Designing a minibinder against a Flavobacteriaceae endonuclease

The target is an endonuclease from Flavobacteriaceae, and the sequence used here may be a single domain of it.

Target sequence: MKTSYTYIISNKYRTTFYTGVTSNLSKRITEHQNGIGSEFTKKYNLKDLVYYEEFTDINQAIAREKQIKNWKKKWKLNLIKEKNPFLTTLQIM

Its binding site combines loops, helices and a short piece of strand, with many lysines set among aromatic and aliphatic side chains. The binder is a protein of 84 residues.

Starting design: MKKEFLVVLRKDPDQKDLYEIHAVDAEIPDDESIPLLAPELIYEKDAIKKVEKILKKRGLKILSYEKEKAGEYIIFDIVAEEIN

A model of the two together, with the target as the first chain:
Amino acid sequence: MKTSYTYIISNKYRTTFYTGVTSNLSKRITEHQNGIGSEFTKKYNLKDLVYYEEFTDINQAIAREKQIKNWKKKWKLNLIKEKNPFLTTLQIM
Amino acid sequence: MKKEFLVVLRKDPDQKDLYEIHAVDAEIPDDESIPLLAPELIYEKDAIKKVEKILKKRGLKILSYEKEKAGEYIIFDIVAEEIN
Repeated sequence: MKTSYTYIISNKYRTTFYTGVTSNLSKRITEHQNGIGSEFTKKYNLKDLVYYEEFTDINQAIAREKQIKNWKKKWKLNLIKEKNPFLTTLQIM
Repeated sequence: MKKEFLVVLRKDPDQKDLYEIHAVDAEIPDDESIPLLAPELIYEKDAIKKVEKILKKRGLKILSYEKEKAGEYIIFDIVAEEIN
């Protein structure tokens, strides 16, 4: 079974968000933390994992990412708070 | 015309009751987001007045705001209107 993830990373202030898709969440978050990624994630220093959802079908993860990326910042914050109410940086193993 | 702004105060780990303030236009896409003000430490009670001054220089008046606390963050969701 291959797992896919839709995830959100943010800056330390939680005012800017990036939504992504990956099959290896641990590796992708490590890359973001090391400054490896798009010019956007590097420019705004987006390194903190604040949210993720797991899927068994990558097409569902992609559809979810496309949905979330177009949301207002307030809506993204509300989604994050449903599972991460203190807006902490989530730890992955 | 109404505009929305997101203001977030992040608790300073070293100084009691002080927060680092950050503010952005809530309606601009994340990849075009530009801070409204330079980083600075502030008391919670002074945050709205600080933002009001900045928005006024940009021709905007605050109509309303909502405040929420989340862990070490205080979040203001501000609605402002252009002054003709």

In the starting design, Leu6, Val8, Arg10, Glu20, His22 and Val24, on the binder's first two strands, lie against the target loop running from Lys12 to Thr15. A binder loop carrying Asp30 and Asp31 reaches target Phe17, Phe40, Lys73 and Lys76. On the fourth strand, binder Glu68 and Ala70 meet target Lys81 and Leu87, respectively.

Each variant is made from the best design so far, and its mutations are kept only if it does better. All structures and binding effects here are computed estimates that only experiments could confirm.

The first variant has valine in place of His22, on the second strand, and tyrosine in place of Ala26, in the following loop. Relative to the starting design, the pair makes the predicted interaction far weaker. His22 lies against target Tyr13 and Thr15 and hydrogen bonds to the latter, while Ala26 only grazes target Lys73. The variant cannot be placed reliably on the target. Valine's inability to make that hydrogen bond may matter, but either mutation could be responsible, and both are dropped.

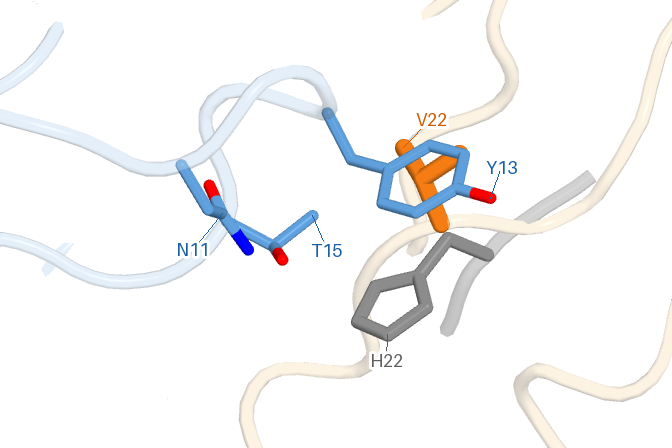
Valine (orange) in place of His22 (gray) near target Asn11, Tyr13 and Thr15 (blue), with the variant laid onto the earlier design's pose. Throughout, dashed lines are the polar contacts of just the one model drawn; the description keeps to bonds found in a majority of the models.

Next comes glutamate in place of Asp31, in the binder's loop. This pushes predicted binding upward. Both residues rest against target Phe40 and carry the same charge, so the contacts offer no clear explanation. Glutamate's extra methylene may cover the ring better while holding the carboxylate farther out in water. Glu31 is carried forward.

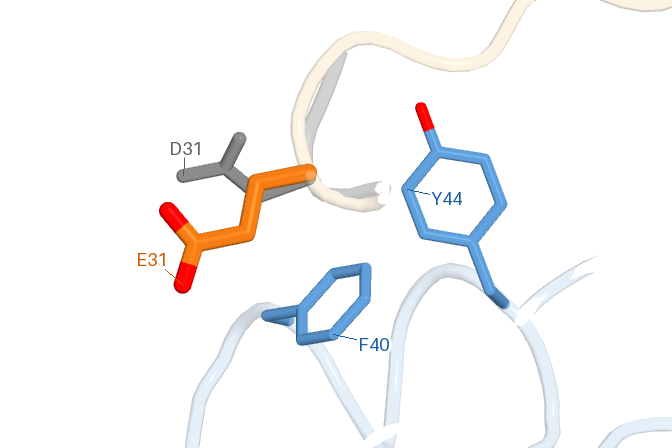
Glutamate in place of Asp31, with target Phe40 and Tyr44.

With tyrosine in place of Arg10, on the first strand, modelled binding moves neither up nor down to any clear degree. Arginine holds a positive charge close to target Lys12, whereas tyrosine is neutral and lies against both Lys12 and Tyr13. However, binder Leu6 and His22 lose their contacts with target Thr15, which may cancel any benefit. Arg10 stays.

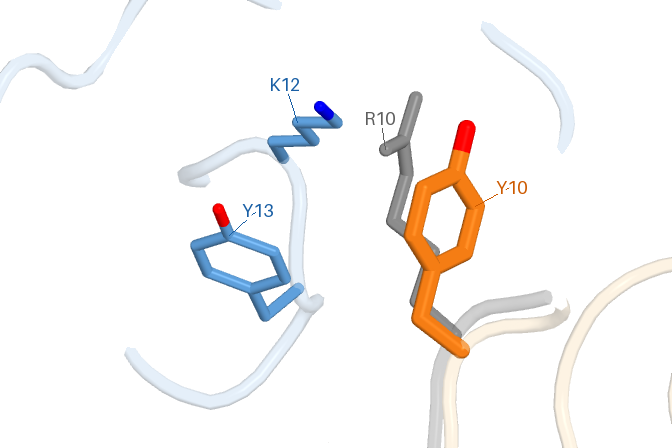
Tyrosine in place of Arg10, with target Lys12 and Tyr13.

Back in the loop, asparagine in place of Asp30 comes with serine in place of Glu31. The predicted interface is worse than that of the best design so far. Asp30 nestles against target Thr16, Phe17 and Phe40, hydrogen bonds to the Phe17 backbone, and forms salt bridges with Lys73 and Lys76. Asn30 keeps only a slight touch on Phe40, and Ser31 sits more loosely there than glutamate. Losing negative charge beside two lysines is a plausible cause, though the mutations cannot be judged separately. Neither is kept.

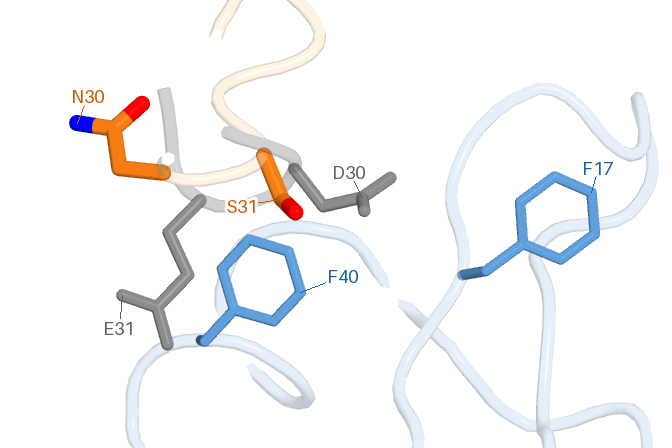
Asparagine in place of Asp30 and serine in place of Glu31, near target Phe17 and Phe40, with the old binder laid onto the new pose.

Incorporating phenylalanine in place of Leu6, on the first strand, is expected to reduce affinity sharply. Leucine fits among target Thr15, Lys73 and Leu77, and the variant has no dependable bound arrangement. Both side chains are hydrophobic, so the likely difficulty is shape: a broad, rigid ring may not fit where leucine does. Leu6 remains.

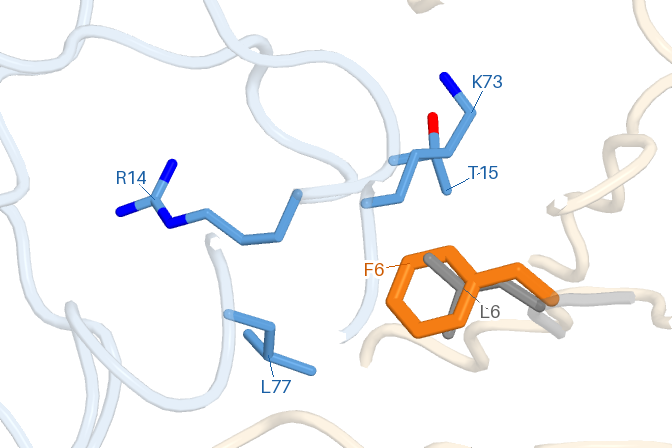
Phenylalanine in place of Leu6, with target Arg14, Thr15, Lys73 and Leu77.

Relative to the best design so far, threonine in place of Glu20, on the second strand, leaves the predicted interaction about as strong. The salt bridge to target Lys12 goes, while contact with Tyr13 persists. Binder Arg10 gains a hydrogen bond to the Lys12 backbone and binder Pro39 meets Tyr13, perhaps compensating. Exposed salt bridges often contribute little, because water solvates the separated charges well. Glu20 stays.

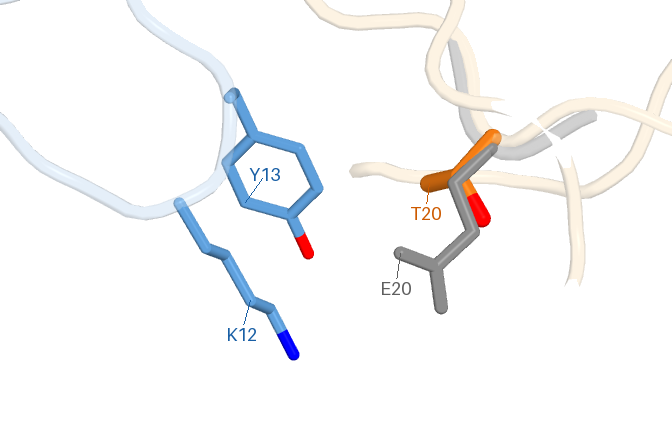
Threonine in place of Glu20, with target Lys12 and Tyr13.

Another loop variant has aspartate in place of both Pro29 and Glu31. Together they push computed binding downward. Pro29 only brushes target Lys73, but Asp29 bridges to Lys73 and Lys76 and hydrogen bonds to the target's Phe17 backbone, while Asp31 largely leaves Phe40. The new partners of Asp29 are ones that binder Asp30 already serves in the best design so far, so they may add little to offset the loss at position 31. The pair is discarded.

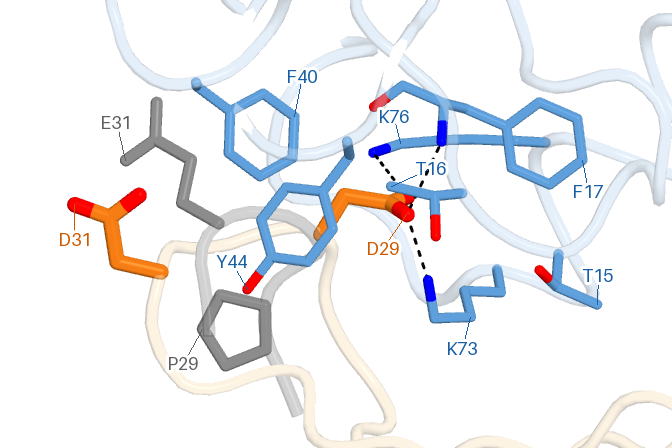
Aspartate in place of Pro29 and Glu31, with target residues including Phe17, Phe40, Lys73 and Lys76.

With lysine in place of Glu20 and asparagine in place of the loop residue Ile28, modelled binding hardly moves. Lys20 still lies against target Tyr13 but cannot pair with Lys12, and Asn28 gives up a faint contact with target Lys73. That even a charge reversal is tolerated again suggests that this salt bridge is dispensable. Neither mutation is adopted.

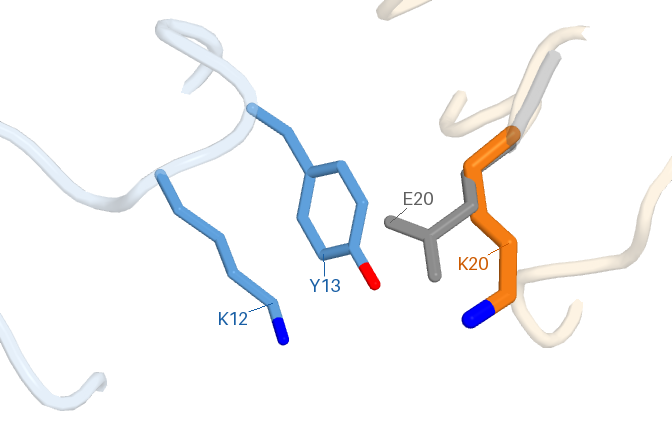
Lysine in place of Glu20, with target Lys12 and Tyr13.

The next variant has valine in place of Ile28 and leucine in place of Ala70. Its predicted interface is better than that of the best design so far. Ala70 reaches only target Leu87, whereas Leu70 also lies along Lys81, whose long hydrocarbon stem can serve as a nonpolar surface. Position 28 still just skims target Lys73, and a backbone hydrogen bond to target Tyr44 passes from binder Ser33 to Glu31. The added packing is an attractive explanation, but neither mutation is tested alone. Both are carried forward.

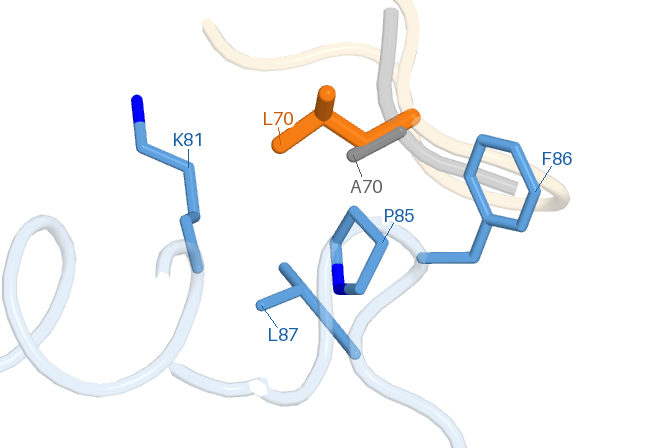
Leucine in place of Ala70, with target Lys81, Pro85, Phe86 and Leu87.

Putting aspartate back in place of Glu31 is expected to reduce affinity greatly. Asp31 still touches target Phe40, but the backbone hydrogen bond to target Tyr44 reverts to binder Ser33, which loses its packing against target Thr16. These are modest changes for so large an effect, though the direction agrees with the earlier comparison of the two acids. Glu31 stays.

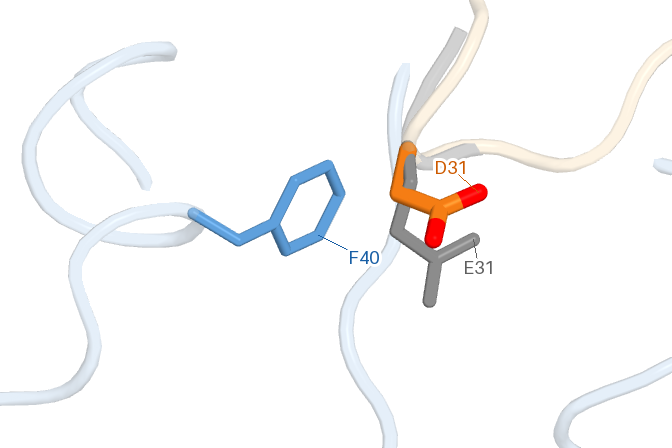
Aspartate in place of Glu31, with target Phe40.

Compared with the best design so far, valine in place of Arg10 makes the predicted interaction far weaker. Arginine lies along target Lys12, while valine contacts Tyr13. Binder Glu20 loses both of those partners, and binder Leu6 loses target Thr15. Since tyrosine is tolerated here in an earlier variant, reach may matter more than charge in supporting the neighboring contacts. Arg10 is retained.

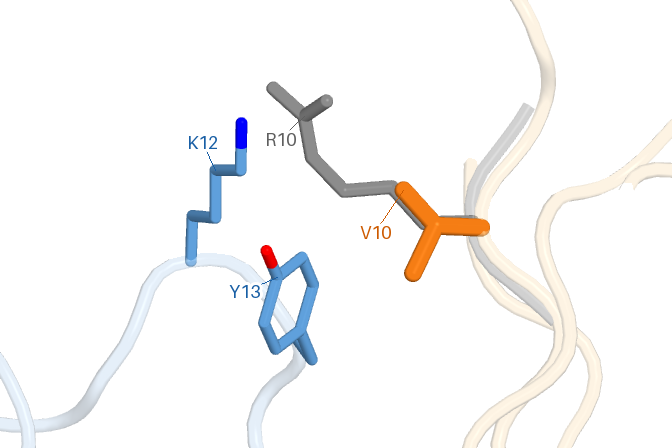
Valine in place of Arg10, with target Lys12 and Tyr13.

Tyrosine in place of His22, combined with glutamate in place of Val28, pushes computed binding steeply downward. Tyr22 still covers target Tyr13 and Thr15 but lacks histidine's hydrogen bond to Thr15. Glu28, like valine, scarcely meets target Lys73, and binder Glu31 loses its backbone bond to target Tyr44. Both variants that replace His22 fare badly, which hints that its compact polar ring matters, although each carries a second mutation. This pair is dropped.

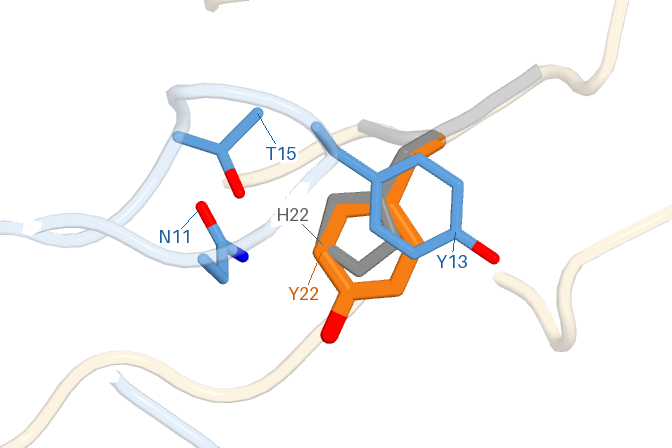
Tyrosine in place of His22, with target Asn11, Tyr13 and Thr15.

With leucine in place of Ile34, in the binder's loop, the predicted interface is about equal to that of the best design so far. Both isomers make only glancing contact with target Tyr44, and binder Ser33 trades packing against target Thr16 for a hydrogen bond. A conservative change at the rim probably has little to act on. Ile34 remains.

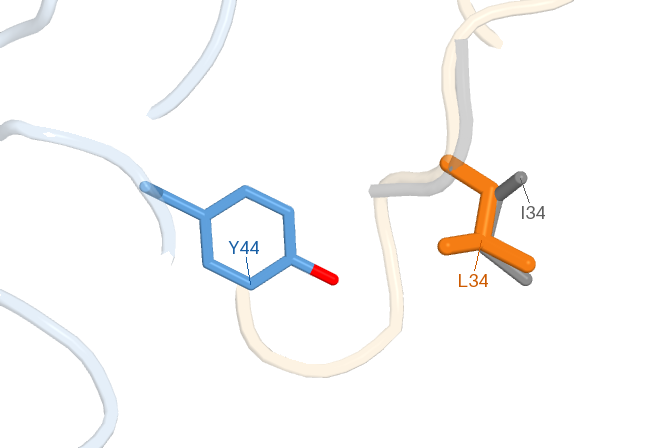
Leucine in place of Ile34, with target Tyr44.

Incorporating glutamine in place of Leu70 is predicted to lower affinity by a wide margin. Glutamine reaches the same target residues, Lys81 and Leu87, so the partners alone do not explain the result. A reasonable inference is that its polar amide pays a price for leaving water to sit on a nonpolar patch. Leu70 stays.

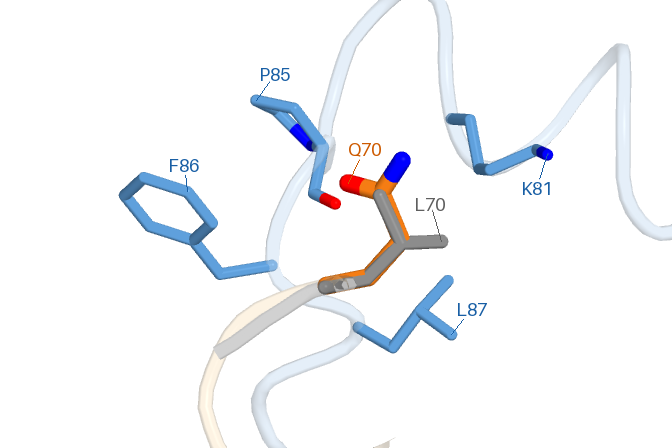
Glutamine in place of Leu70, with target Lys81, Pro85, Phe86 and Leu87.

Leucine in place of Asp30, together with isoleucine in place of Leu70, makes the modelled interaction far weaker than in the best design so far. No trustworthy complex emerges, so the new contacts are unknown. Leucine cannot reproduce the salt bridges from Asp30 to target Lys73 and Lys76, or its hydrogen bond to the Phe17 backbone. Isoleucine, which branches nearer the backbone, might also fit poorly against target Lys81 and Leu87. Neither is kept.

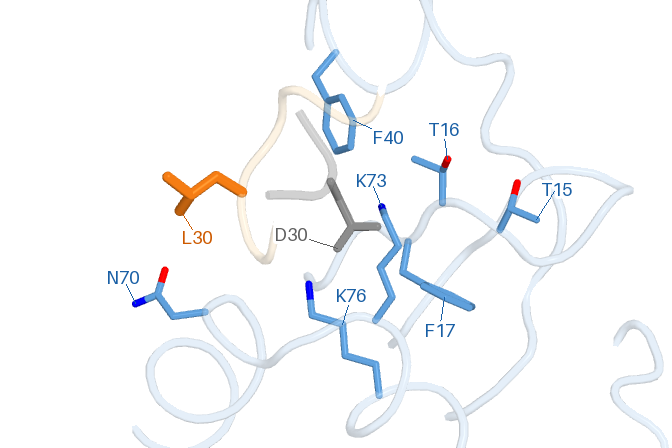
Leucine in place of Asp30, near target Phe17, Phe40, Lys73 and Lys76, with the variant laid onto the earlier design's pose.

Aspartate in place of both Glu31 and Glu68 shortens two acidic side chains and pushes predicted binding far downward. Asp68 preserves the salt bridge to target Lys81, and Asp31 still meets target Phe40 but loses the backbone bond to Tyr44. Farther away, target Thr15 loses its packing with binder Leu6 and its hydrogen bond with His22. Asp31 alone is already very costly, so the effect of Asp68 remains uncertain. Both glutamates stay.

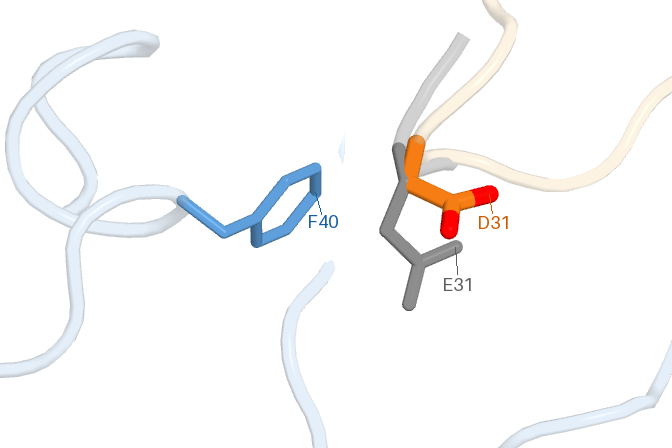
Aspartate in place of Glu31, beside target Phe40.

With valine in place of Glu31, modelled binding moves sharply downward. Valine keeps both the contact with target Phe40 and the backbone bond to Tyr44, although binder Leu6 and Ser33 slip from target Thr15 and Thr16, respectively. Aspartate has the charge without the length, and valine has neither, so glutamate may be favored for its reach, perhaps aided by its charge. Glu31 is retained.

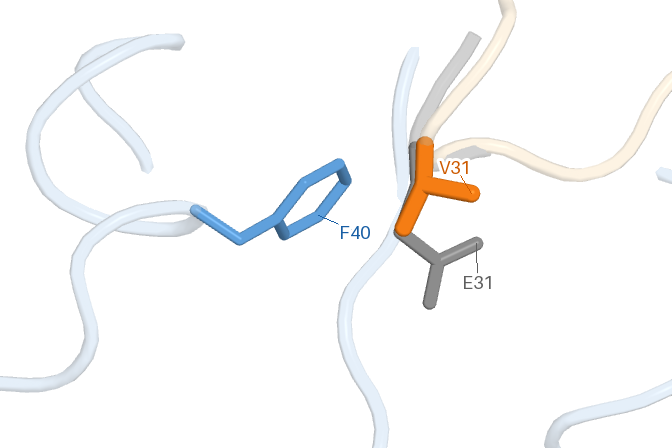
Valine in place of Glu31, with target Phe40.

For tyrosine in place of Leu70, the predicted interface is far worse than that of the best design so far. Leucine sits against target Lys81 and Leu87, whereas the tyrosine variant finds no convincing position on the target. The ring may be too bulky for this patch, or its hydroxyl too polar. Leu70 remains.

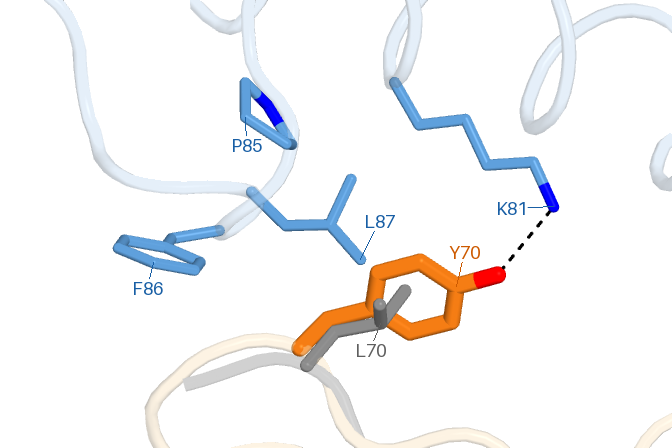
Tyrosine in place of Leu70, with target Lys81, Pro85, Phe86 and Leu87.

Incorporating alanine in place of Val8, on the first strand, is expected to boost affinity. Valine presses against target Thr15, while alanine only grazes Thr15 and Tyr13. Elsewhere, target Lys73 gains a hydrogen bond with the backbone of binder Val28 and packing with binder Asp30. Removing bulk may let the binder settle so that its loop engages more closely. Ala8 is kept.

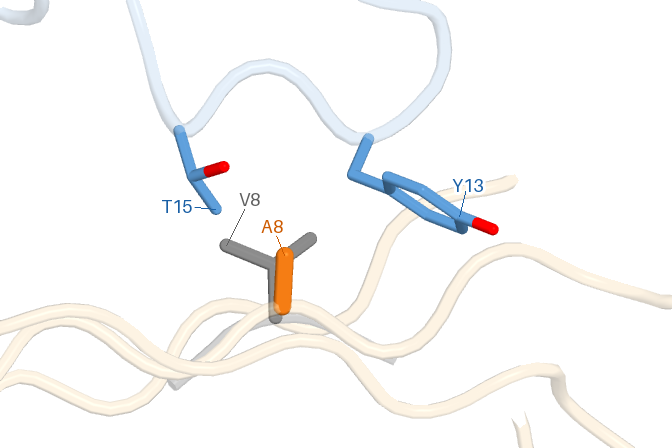
Alanine in place of Val8, with target Tyr13 and Thr15.

This last variant is the best design overall. It has alanine in place of Val8, valine in place of Ile28, glutamate in place of Asp31 and leucine in place of Ala70. Its interface is modelled with confidence, and it is predicted to bind far better than the starting design.

Final design: MKKEFLVALRKDPDQKDLYEIHAVDAEVPDEESIPLLAPELIYEKDAIKKVEKILKKRGLKILSYEKEKLGEYIIFDIVAEEIN

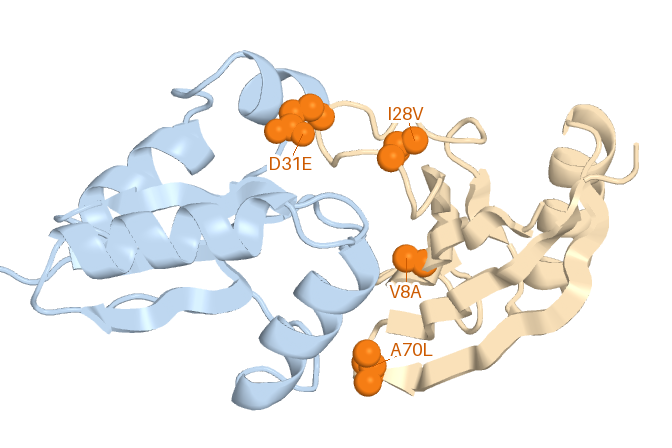
The final complex, with the target pale blue, the binder pale orange and the side chains that differ from the start as orange spheres.

Taken together, the predictions favor an acidic binder loop facing the target's lysines and aromatic rings. Binder Asp30 links the target's Phe17 backbone with Lys73 and Lys76, and position 31 does best with glutamate against target Phe40, where aspartate and valine fall short. At binder position 70 they favor a medium-sized aliphatic side chain, leucine, against target Lys81 and Leu87, and disfavor a polar amide or a large ring.

Along the target loop from Lys12 to Thr15, the predictions favor leucine over phenylalanine at binder position 6, a small residue at 8, and a long or large one at 10. His22, with its hydrogen bond to target Thr15, looks worth preserving, although the evidence for it, as for Asp30, comes from paired mutations. Binder positions 20 and 34 appear more forgiving. The main things to avoid are stripping charge from the acidic loop, shortening the side chains at 10 and 31, and putting aromatic bulk where the two interface leucines fit.